# A minibinder against a Nosema dynein light chain

The starting design is a 94-residue minibinder that lies along the exposed strands of a dynein light chain from Nosema and reaches onto the helix beside them. Every structure and binding outcome described here is computed, and none is measured.

Target: MSDAQSVKEDKKESKEEPKNDEPVIEFDKSKKFPEEIKEEVRKALLPMLSKPSPTTISKNLVSMLNKKFGNGWNVVTGGHFSGSFTYIEGFYTECKVKDLVISIFKIYIPQK

Starting design: QAVIPAFTLNADGSLTENPLVIVPEPGGDVEFVQELTDEDGNTVSLVISLSEDPDGEVEMDFELLDDDDNPIPFTVKDGSFEDAVRAAVAVLRQ

Co-folded model of the target and the binder:
């Protein structure tokens, strides 16, 4: 009569999402780009990093940049790509976040 | 490879073209967004998605979004980015 019973809820094997990726937004250090704008990009990116979507990232960044820093901004987000384009000198950067590369640049809009 | 003109709608209603070349690599997806704003400050976002289909060809898909990320119906007649921009401008002017 009476066995020692050890009912053990096993430790869950679920892993937390890797926290090492959460805050790391790496801008290309070789590019001249206004630091004020980089900070706004970081602020806008942070809430999107838990569920990163290239469409959401590109749309939200373009909208914020056009509102705060004037029109002409473009954002290209993807995992594996290369590209070439024209931009205003000093207004191109890249940042990397997780597996995504985000190209951020402003084009010149000529006035007649 | 895909050539994607970047367009900006100027205050006089004209478009400024700034072509760019984007090359998706195998297994990569790319999203490009062009925000279009009219002279009254109304804004739409044209989303261009580049992907490889199962045959290895690059597909280009278009979606038009309002400020709340809601899809706006529009028709792109020839499937080109230029026609997508023109269709988006037509929506914006309505």
């Amino acid at each position: 009569m009476s066995d020692a019973q050890s009912v053990k809820e096993d430790k869950k094997e679920s892993k937390e999402e890797p926290k090492n990726d959460e805050p790391v937004i790496e801008f290309d250090k070789s590019k001249k780009f206004p630091e004020e704008i980089k900070e706004e990009v970081r602020k806008a990116l942070l809430p999107m990093l838990s569920k990163p979507s290239p469409t959401t990232i590109s749309k939200n960044l373009v909208s914020m940049l056009n509102k705060k820093f004037g029109n002409g901004w473009n954002v290209v987000t993807g995992g594996h790509f290369s590209g070439s384009f024209t931009y205003i000198e000093g207004f191109y950067t890249e940042c990397k976040v997780k597996d995504l590369v985000i190209s951020i640049f402003k084009i010149y809009i000529p006035q007649k | 490879q895909a050539v994607i003109p970047a367009f900006t709608l100027n205050a006089d209603g004209s478009l400024t073209e700034n072509p760019l070349v984007i090359v998706p690599e195998p297994g990569g997806d790319v999203e490009f967004v062009q925000e279009l704003t009219d002279e009254d400050g109304n804004t739409v976002s044209l989303v261009i998605s580049l992907s490889e289909d199962p045959d290895g060809e690059v597909e280009m898909d278009f979606e038009l979004l309002d400020d709340d990320d809601n899809p706006i119906p529009f028709t792109v007649k020839d499937g080109s980015f230029e026609d997508a921009v023109r269709a988006a401008v037509a929506v914006l002017r309505q």

The binder's second strand pairs with the target backbone at S82 and S84, setting its own L20 and I22 against target F85, F105 and V76. Its third strand pairs with target T77, while binder E31, V33 and E35 face the target helix, from P54 to N66. Binder D12 and D69 form salt bridges with target K112 and K59, respectively.

Each mutant is made from the incumbent, the best design so far, and compared with it. All swaps are in the binder.

## The paired strands

The first mutant combines D12→P and I22→N, and its predicted effect is negative. No reliable bound arrangement emerges, so the reasons must be inferred. Proline gives up the loop's salt bridge to target K112, and asparagine puts a polar amide where isoleucine covered target V76.

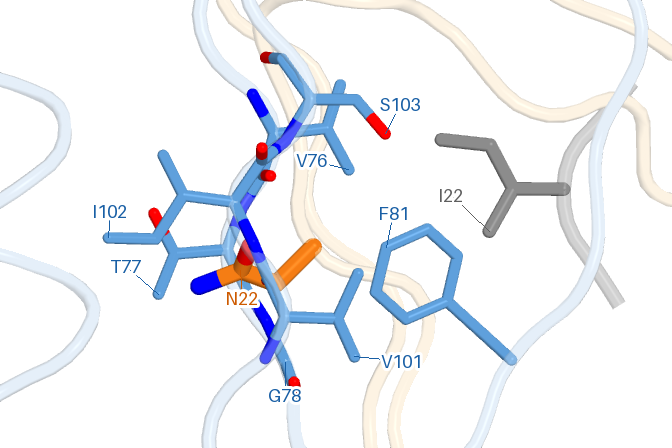
I22→N laid onto the earlier pose near target V76 and F81, with the old side chain gray, the new one orange and target residues blue. Only one of the repeated predictions is pictured each time, with dashes for its possible hydrogen bonds; a bond that most other predictions lack is treated as absent in the text.

A6→D, G27→L and E31→D together rank lower, again without a dependable pose. In the incumbent, A6 only grazes target N74 and G27 makes no lasting contact, whereas E31 engages target P54, T55, S58 and T77. The loss cannot be assigned to any one swap.

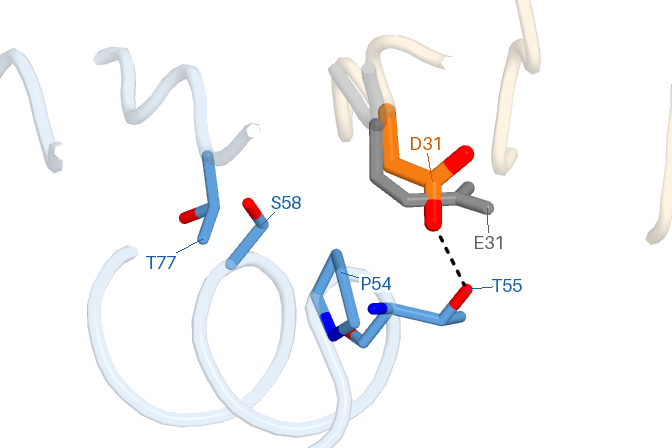
E31→D beside target P54, T55, S58 and T77.

L20→A with V21→T is computed to be favorable, and this mutant becomes the incumbent. In the second strand, alanine keeps leucine's contact with target F85 but no longer reaches F105, which suggests that reach is dispensable. Threonine, β-branched like valine and well suited to a strand, preserves the backbone pairing with target S84. The backbone of binder P19 also gains a hydrogen bond to target T86, perhaps because the strand settles differently.

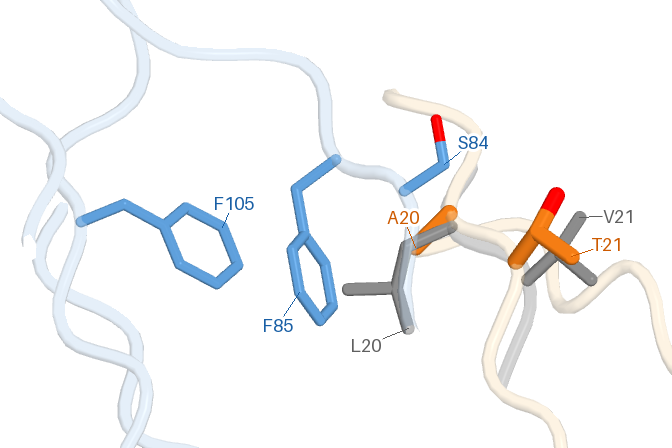
V21→T and L20→A with target S84, F85 and F105.

For P19→S, F32→R and V33→T, the predicted loss is large and the binder's placement becomes uncertain. The mutant alters the residue bonded to target T86, brings a charge to where F32 covered target N74 and V76, and adds a hydroxyl where V33 fits against target S58 and K59. Polar groups may be costly at these third-strand sites.

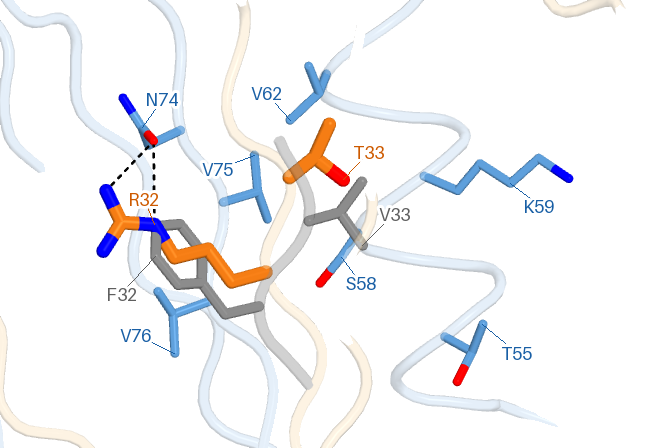
V33→T and F32→R near target S58, K59, N74 and V76.

## The helix face and surrounding loops

E31→D on its own leaves the ranking essentially unchanged. The shorter acid keeps glutamate's contacts with target P54, T55, S58 and T77 and adds a hydrogen bond to the T55 backbone. This swap alone therefore seems unlikely to explain the earlier loss with A6→D and G27→L. The incumbent retains glutamate.

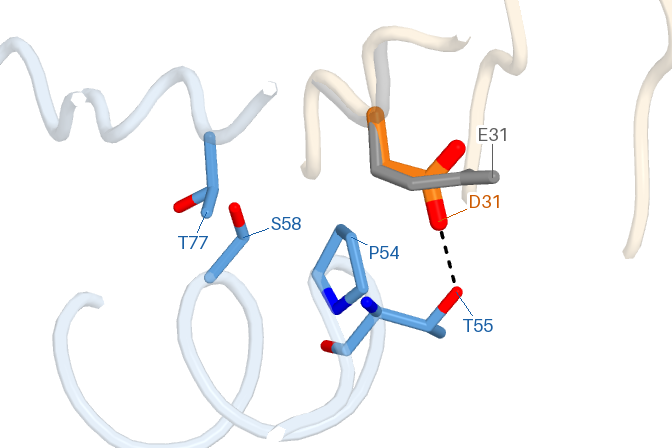
E31→D among target P54, T55, S58 and T77.

The pair V33→Q and D69→Y is predicted to destabilize the complex severely, and no trustworthy pose is found. V33 sits against target S58 and K59 while its backbone pairs with target V75, a setting that may not accommodate a longer, polar side chain. Tyrosine also removes the loop's salt bridge to K59.

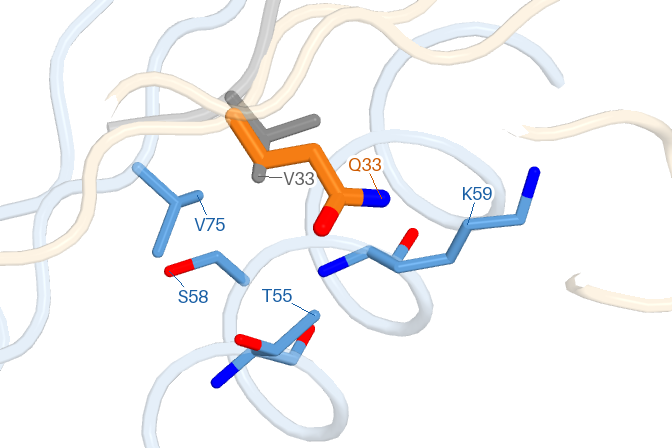
V33→Q near target T55, S58, K59 and V75.

D29→Q is computed to be neutral and is not kept. Both residues merely skim target T77, G78 and G79, so this loop charge appears to matter little. Binder E35 picks up a contact with target V62, with no evident benefit.

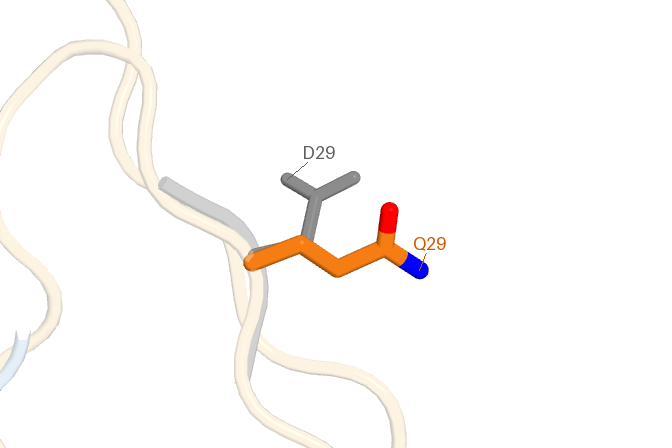
D29→Q, with no target residue close enough to be drawn.

V30→L with V33→H ranks far lower and has no well-defined pose. V30 rested on target F81, and V33 against the helix. Both swaps add bulk and remove β-branching from the third strand. Every mutant that has replaced V33 has fared badly, which casts suspicion on that position, though each carried other swaps.

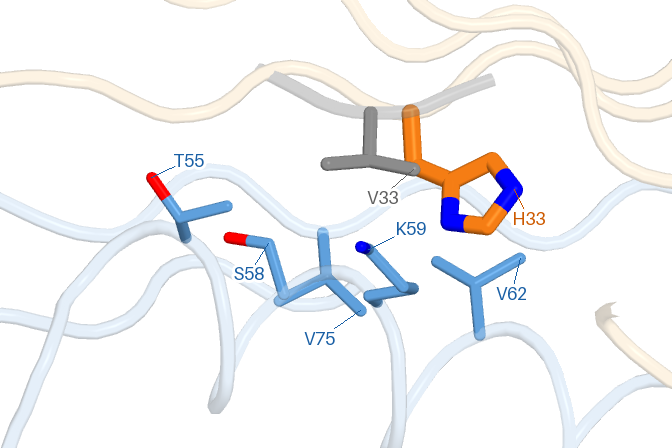
V33→H near target S58, K59, V62 and V75.

The mutant carrying E35→I and V47→K is computed to be unfavorable. Isoleucine touches target V62 and S63 but cannot make glutamate's hydrogen bond to target N66. Lysine stays against target T55, as valine did, and adds a hydrogen bond to it. Elsewhere, binder P19 loses its bond to target T86 and binder D69 its close fit against target K59. The new contacts seem not to repay these losses.

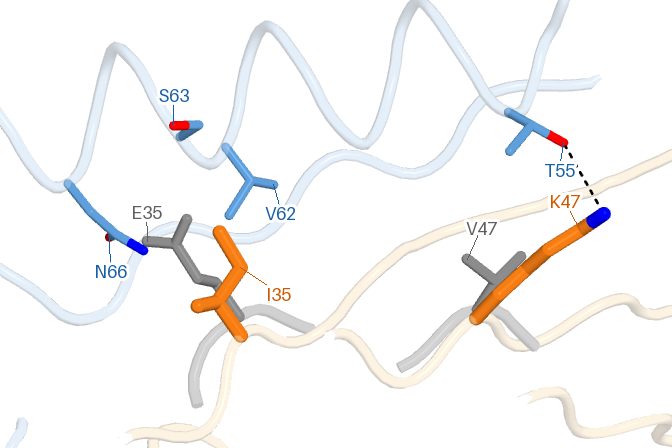
E35→I and V47→K with target T55, V62, S63 and N66.

D66→I makes no appreciable predicted difference and is set aside. The loop aspartate only brushes target K59, and isoleucine finds no lasting partner. Binder S45 and D69 loosen against K59, while binder E35 gains contact with target V62.

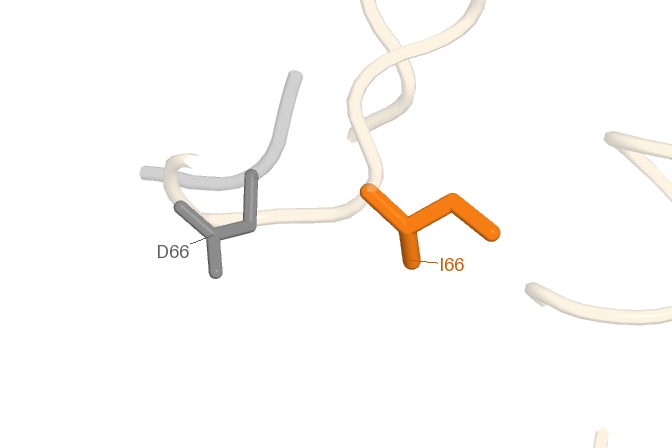
D66→I, with no target residue near enough to appear.

With E25→N and D69→T, the predicted effect is negative. Asparagine preserves the backbone pairing with target H80 and also reaches F81. Threonine still touches target K59 but forfeits the salt bridge, apparently without gaining a contact in its place. The two effects cannot be separated.

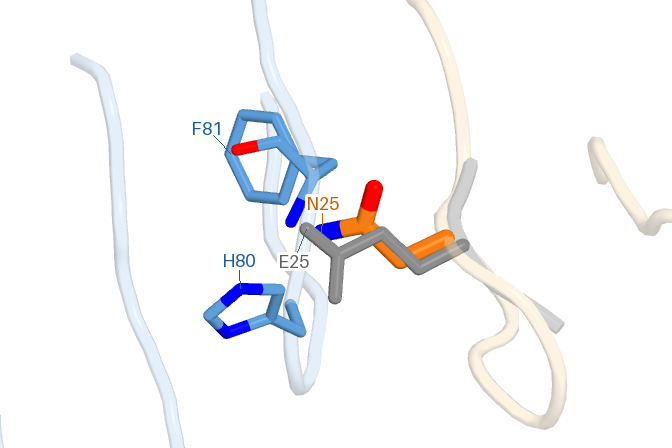
E25→N beside target H80 and F81.

E63→R with D69→Y is predicted to stabilize the complex, and both swaps pass into the incumbent. In the fifth strand, arginine hydrogen-bonds to target T55, where glutamate had no stable partner. Tyrosine also gives up the salt bridge, but its ring lies across target T56 and K59, and it hydrogen-bonds to the backbone of target N60. Binder S45 gains a hydrogen bond to K59 as well. Broader coverage of the helix plausibly outweighs the lost charge pair, and V33→Q now looks the likelier cause of the earlier loss involving D69→Y.

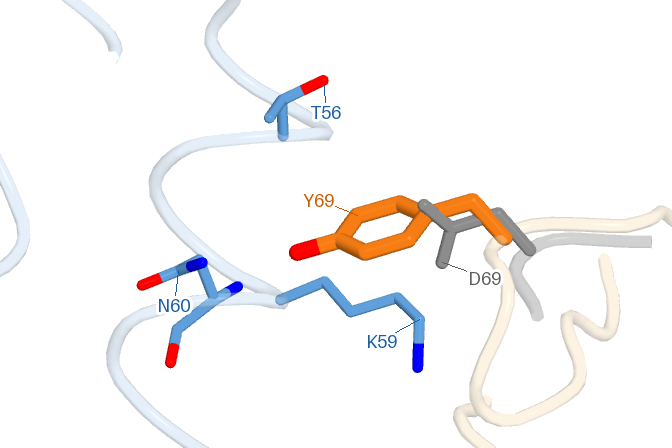
D69→Y with target T56, K59 and N60.

## The target's sheet and C-terminal tail

P19→N, I22→N and D67→W bring a large predicted loss, with no credible docking. In the incumbent, P19 bonds through its backbone to target T86, I22 covers target V76 and F85, and D67 scarcely reaches target K59. Both mutants containing I22→N lose a defined pose, consistent with a need for a nonpolar residue there, although neither isolates it.

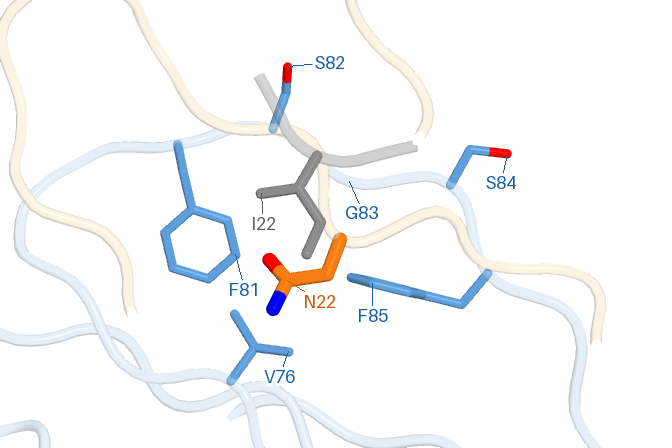
I22→N laid onto the earlier pose near target V76, F81 and F85.

T8→F, N18→E and A20→V yield a predicted gain and form the next incumbent. In the first strand, phenylalanine trades threonine's contact with target I109 for N74 and I107. Glutamate shifts position 18 from target I107 to T86, and valine stays on target F85. Binder D12 comes against target K112, while the hydrogen bonds from binder P19 and Y69 disappear. Added nonpolar coverage of the sheet may explain the gain, but the credit belongs to the set.

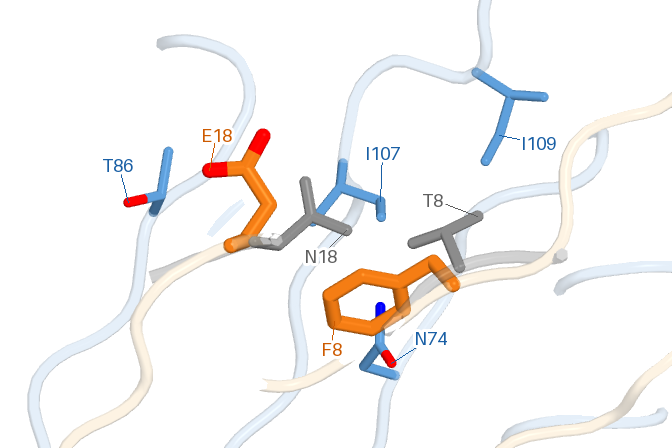
T8→F and N18→E with target N74, T86, I107 and I109.

N10→I with A11→V is computed to be strongly unfavorable. Isoleucine touches target P110 just as asparagine did, and valine, like alanine, only skims the target's tail. These contacts do not explain so large a loss.

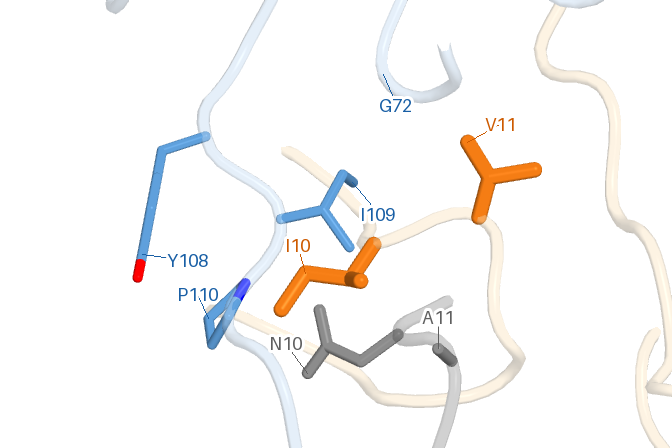
N10→I and A11→V near target Y108, I109 and P110, with the old binder laid onto the new pose.

## The third strand and its neighbors

The mutant with E31→L and Y69→W ranks lower. Leucine keeps the contacts with target P54 and T55 and the pairing with T77, but the hydrogen bonds to target T55 and S58 vanish. Tryptophan spreads beyond tyrosine's footprint to target T55 and N60, while binder V47 loses touch with T55. The extra surface may be a poor substitute for the polar contacts at position 31.

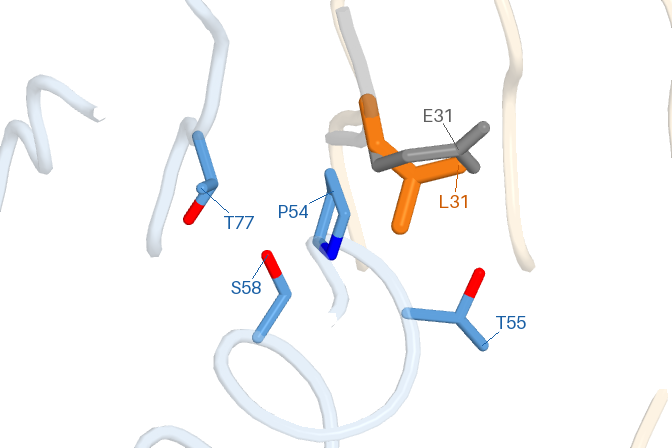
E31→L beside target P54, T55, S58 and T77.

F32→W produces a large predicted gain and is carried forward. Phenylalanine lay against target N74 and V76. Tryptophan retains V76, extends to target F85 and hydrogen-bonds to N74, presumably through its indole NH. Binder V33 also gains contact with target V62. A larger ring bearing a donor appears well matched to a nonpolar patch with a polar rim, and here the gain traces to a single swap.

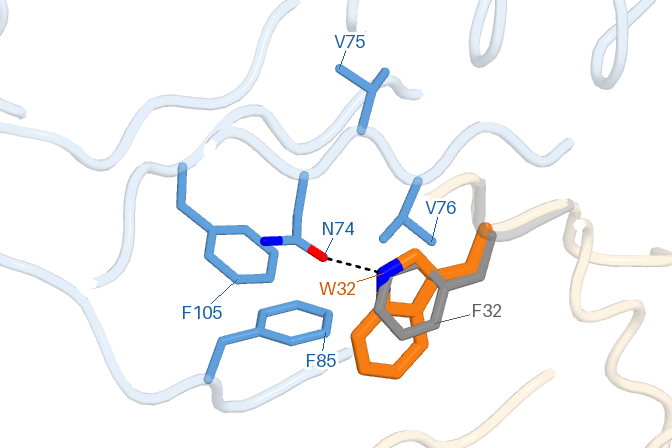
F32→W among target N74, V75, V76, F85 and F105.

E31→D with D66→F is predicted to destabilize the complex markedly. Aspartate again keeps the contacts of position 31, but phenylalanine makes no persistent contact, and the backbone hydrogen bond from binder D66 to target K59 is lost. Binder F8 also leaves target N74, W32 leaves target F85, and E35 loses its bond to target N66. Since E31→D was neutral alone in an earlier incumbent, D66→F or the combination may be unseating the binder.

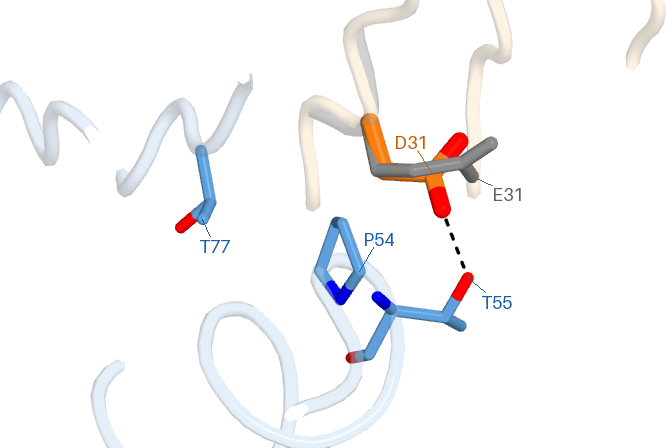
E31→D with target P54, T55 and T77.

For E18→R, T21→V and E35→F, the predicted effect is negative. Arginine stays against target T86, and valine keeps the pairing with target S84 while adding side-chain contact. Phenylalanine covers target V62, S63 and N66 but sacrifices glutamate's hydrogen bonds to the latter two, and binder I22 slips off target F81. As with E35→I, a nonpolar residue may suit this polar stretch of helix poorly.

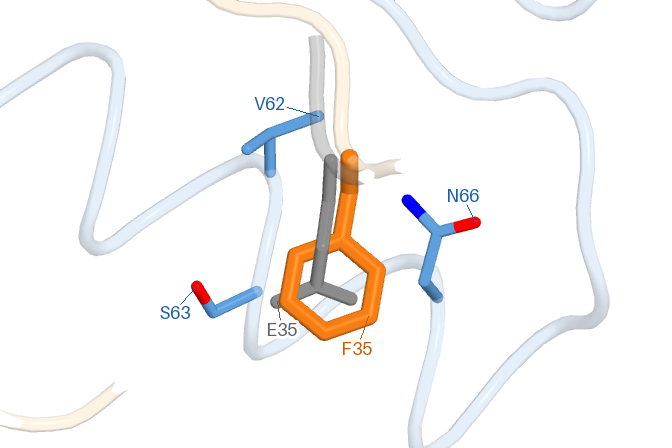
E35→F beside target V62, S63 and N66.

## The interface as a whole

The best design overall is the incumbent that gained F32→W. It differs from the start by T8→F, N18→E, L20→V, V21→T, F32→W, E63→R and D69→Y, ranks far higher, and has a confidently predicted interface.

Final design: QAVIPAFFLNADGSLTEEPVTIVPEPGGDVEWVQELTDEDGNTVSLVISLSEDPDGEVEMDFRLLDDDYNPIPFTVKDGSFEDAVRAAVAVLRQ

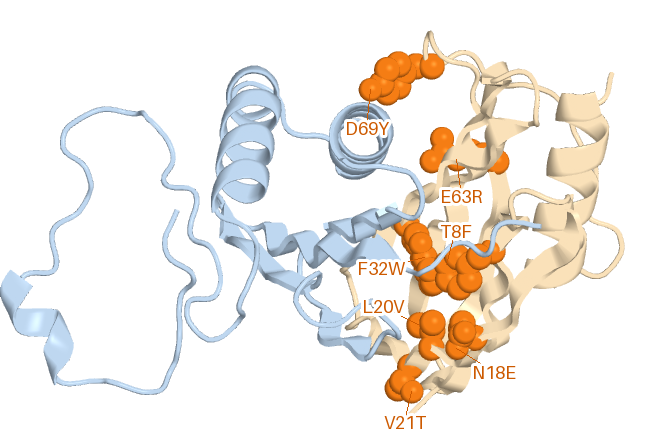
The whole final complex, with the target pale blue, the binder pale orange and side chains that differ from the start shown as orange spheres.

The predictions favor a binder whose backbone pairs with the target on two fronts: positions 21, 23 and 25 with target S84, S82 and H80, and positions 31 and 33 with target T77 and V75. The target's sheet is best covered by nonpolar side chains, with binder F8 on I107, V20 and I22 on F85, and V30 on F81. The clearest preference is for tryptophan at 32, spanning target V76 and F85 and bonding to N74.

Along the helix, the predictions favor a compact valine at 33 between hydrogen-bonding acids at 31 and 35. Arginine at 63 and tyrosine at 69, taken together, extend the hold on target T55 through N60. Position 29 tolerates glutamine without benefit.

On the evidence of combined swaps, the changes to avoid are polar residues at 22, arginine at 32, polar or bulkier residues at 33, and nonpolar replacements at 31 and 35. Hydrophobic swaps at 10, 11 and 66 find no new target surface and bring no predicted gain.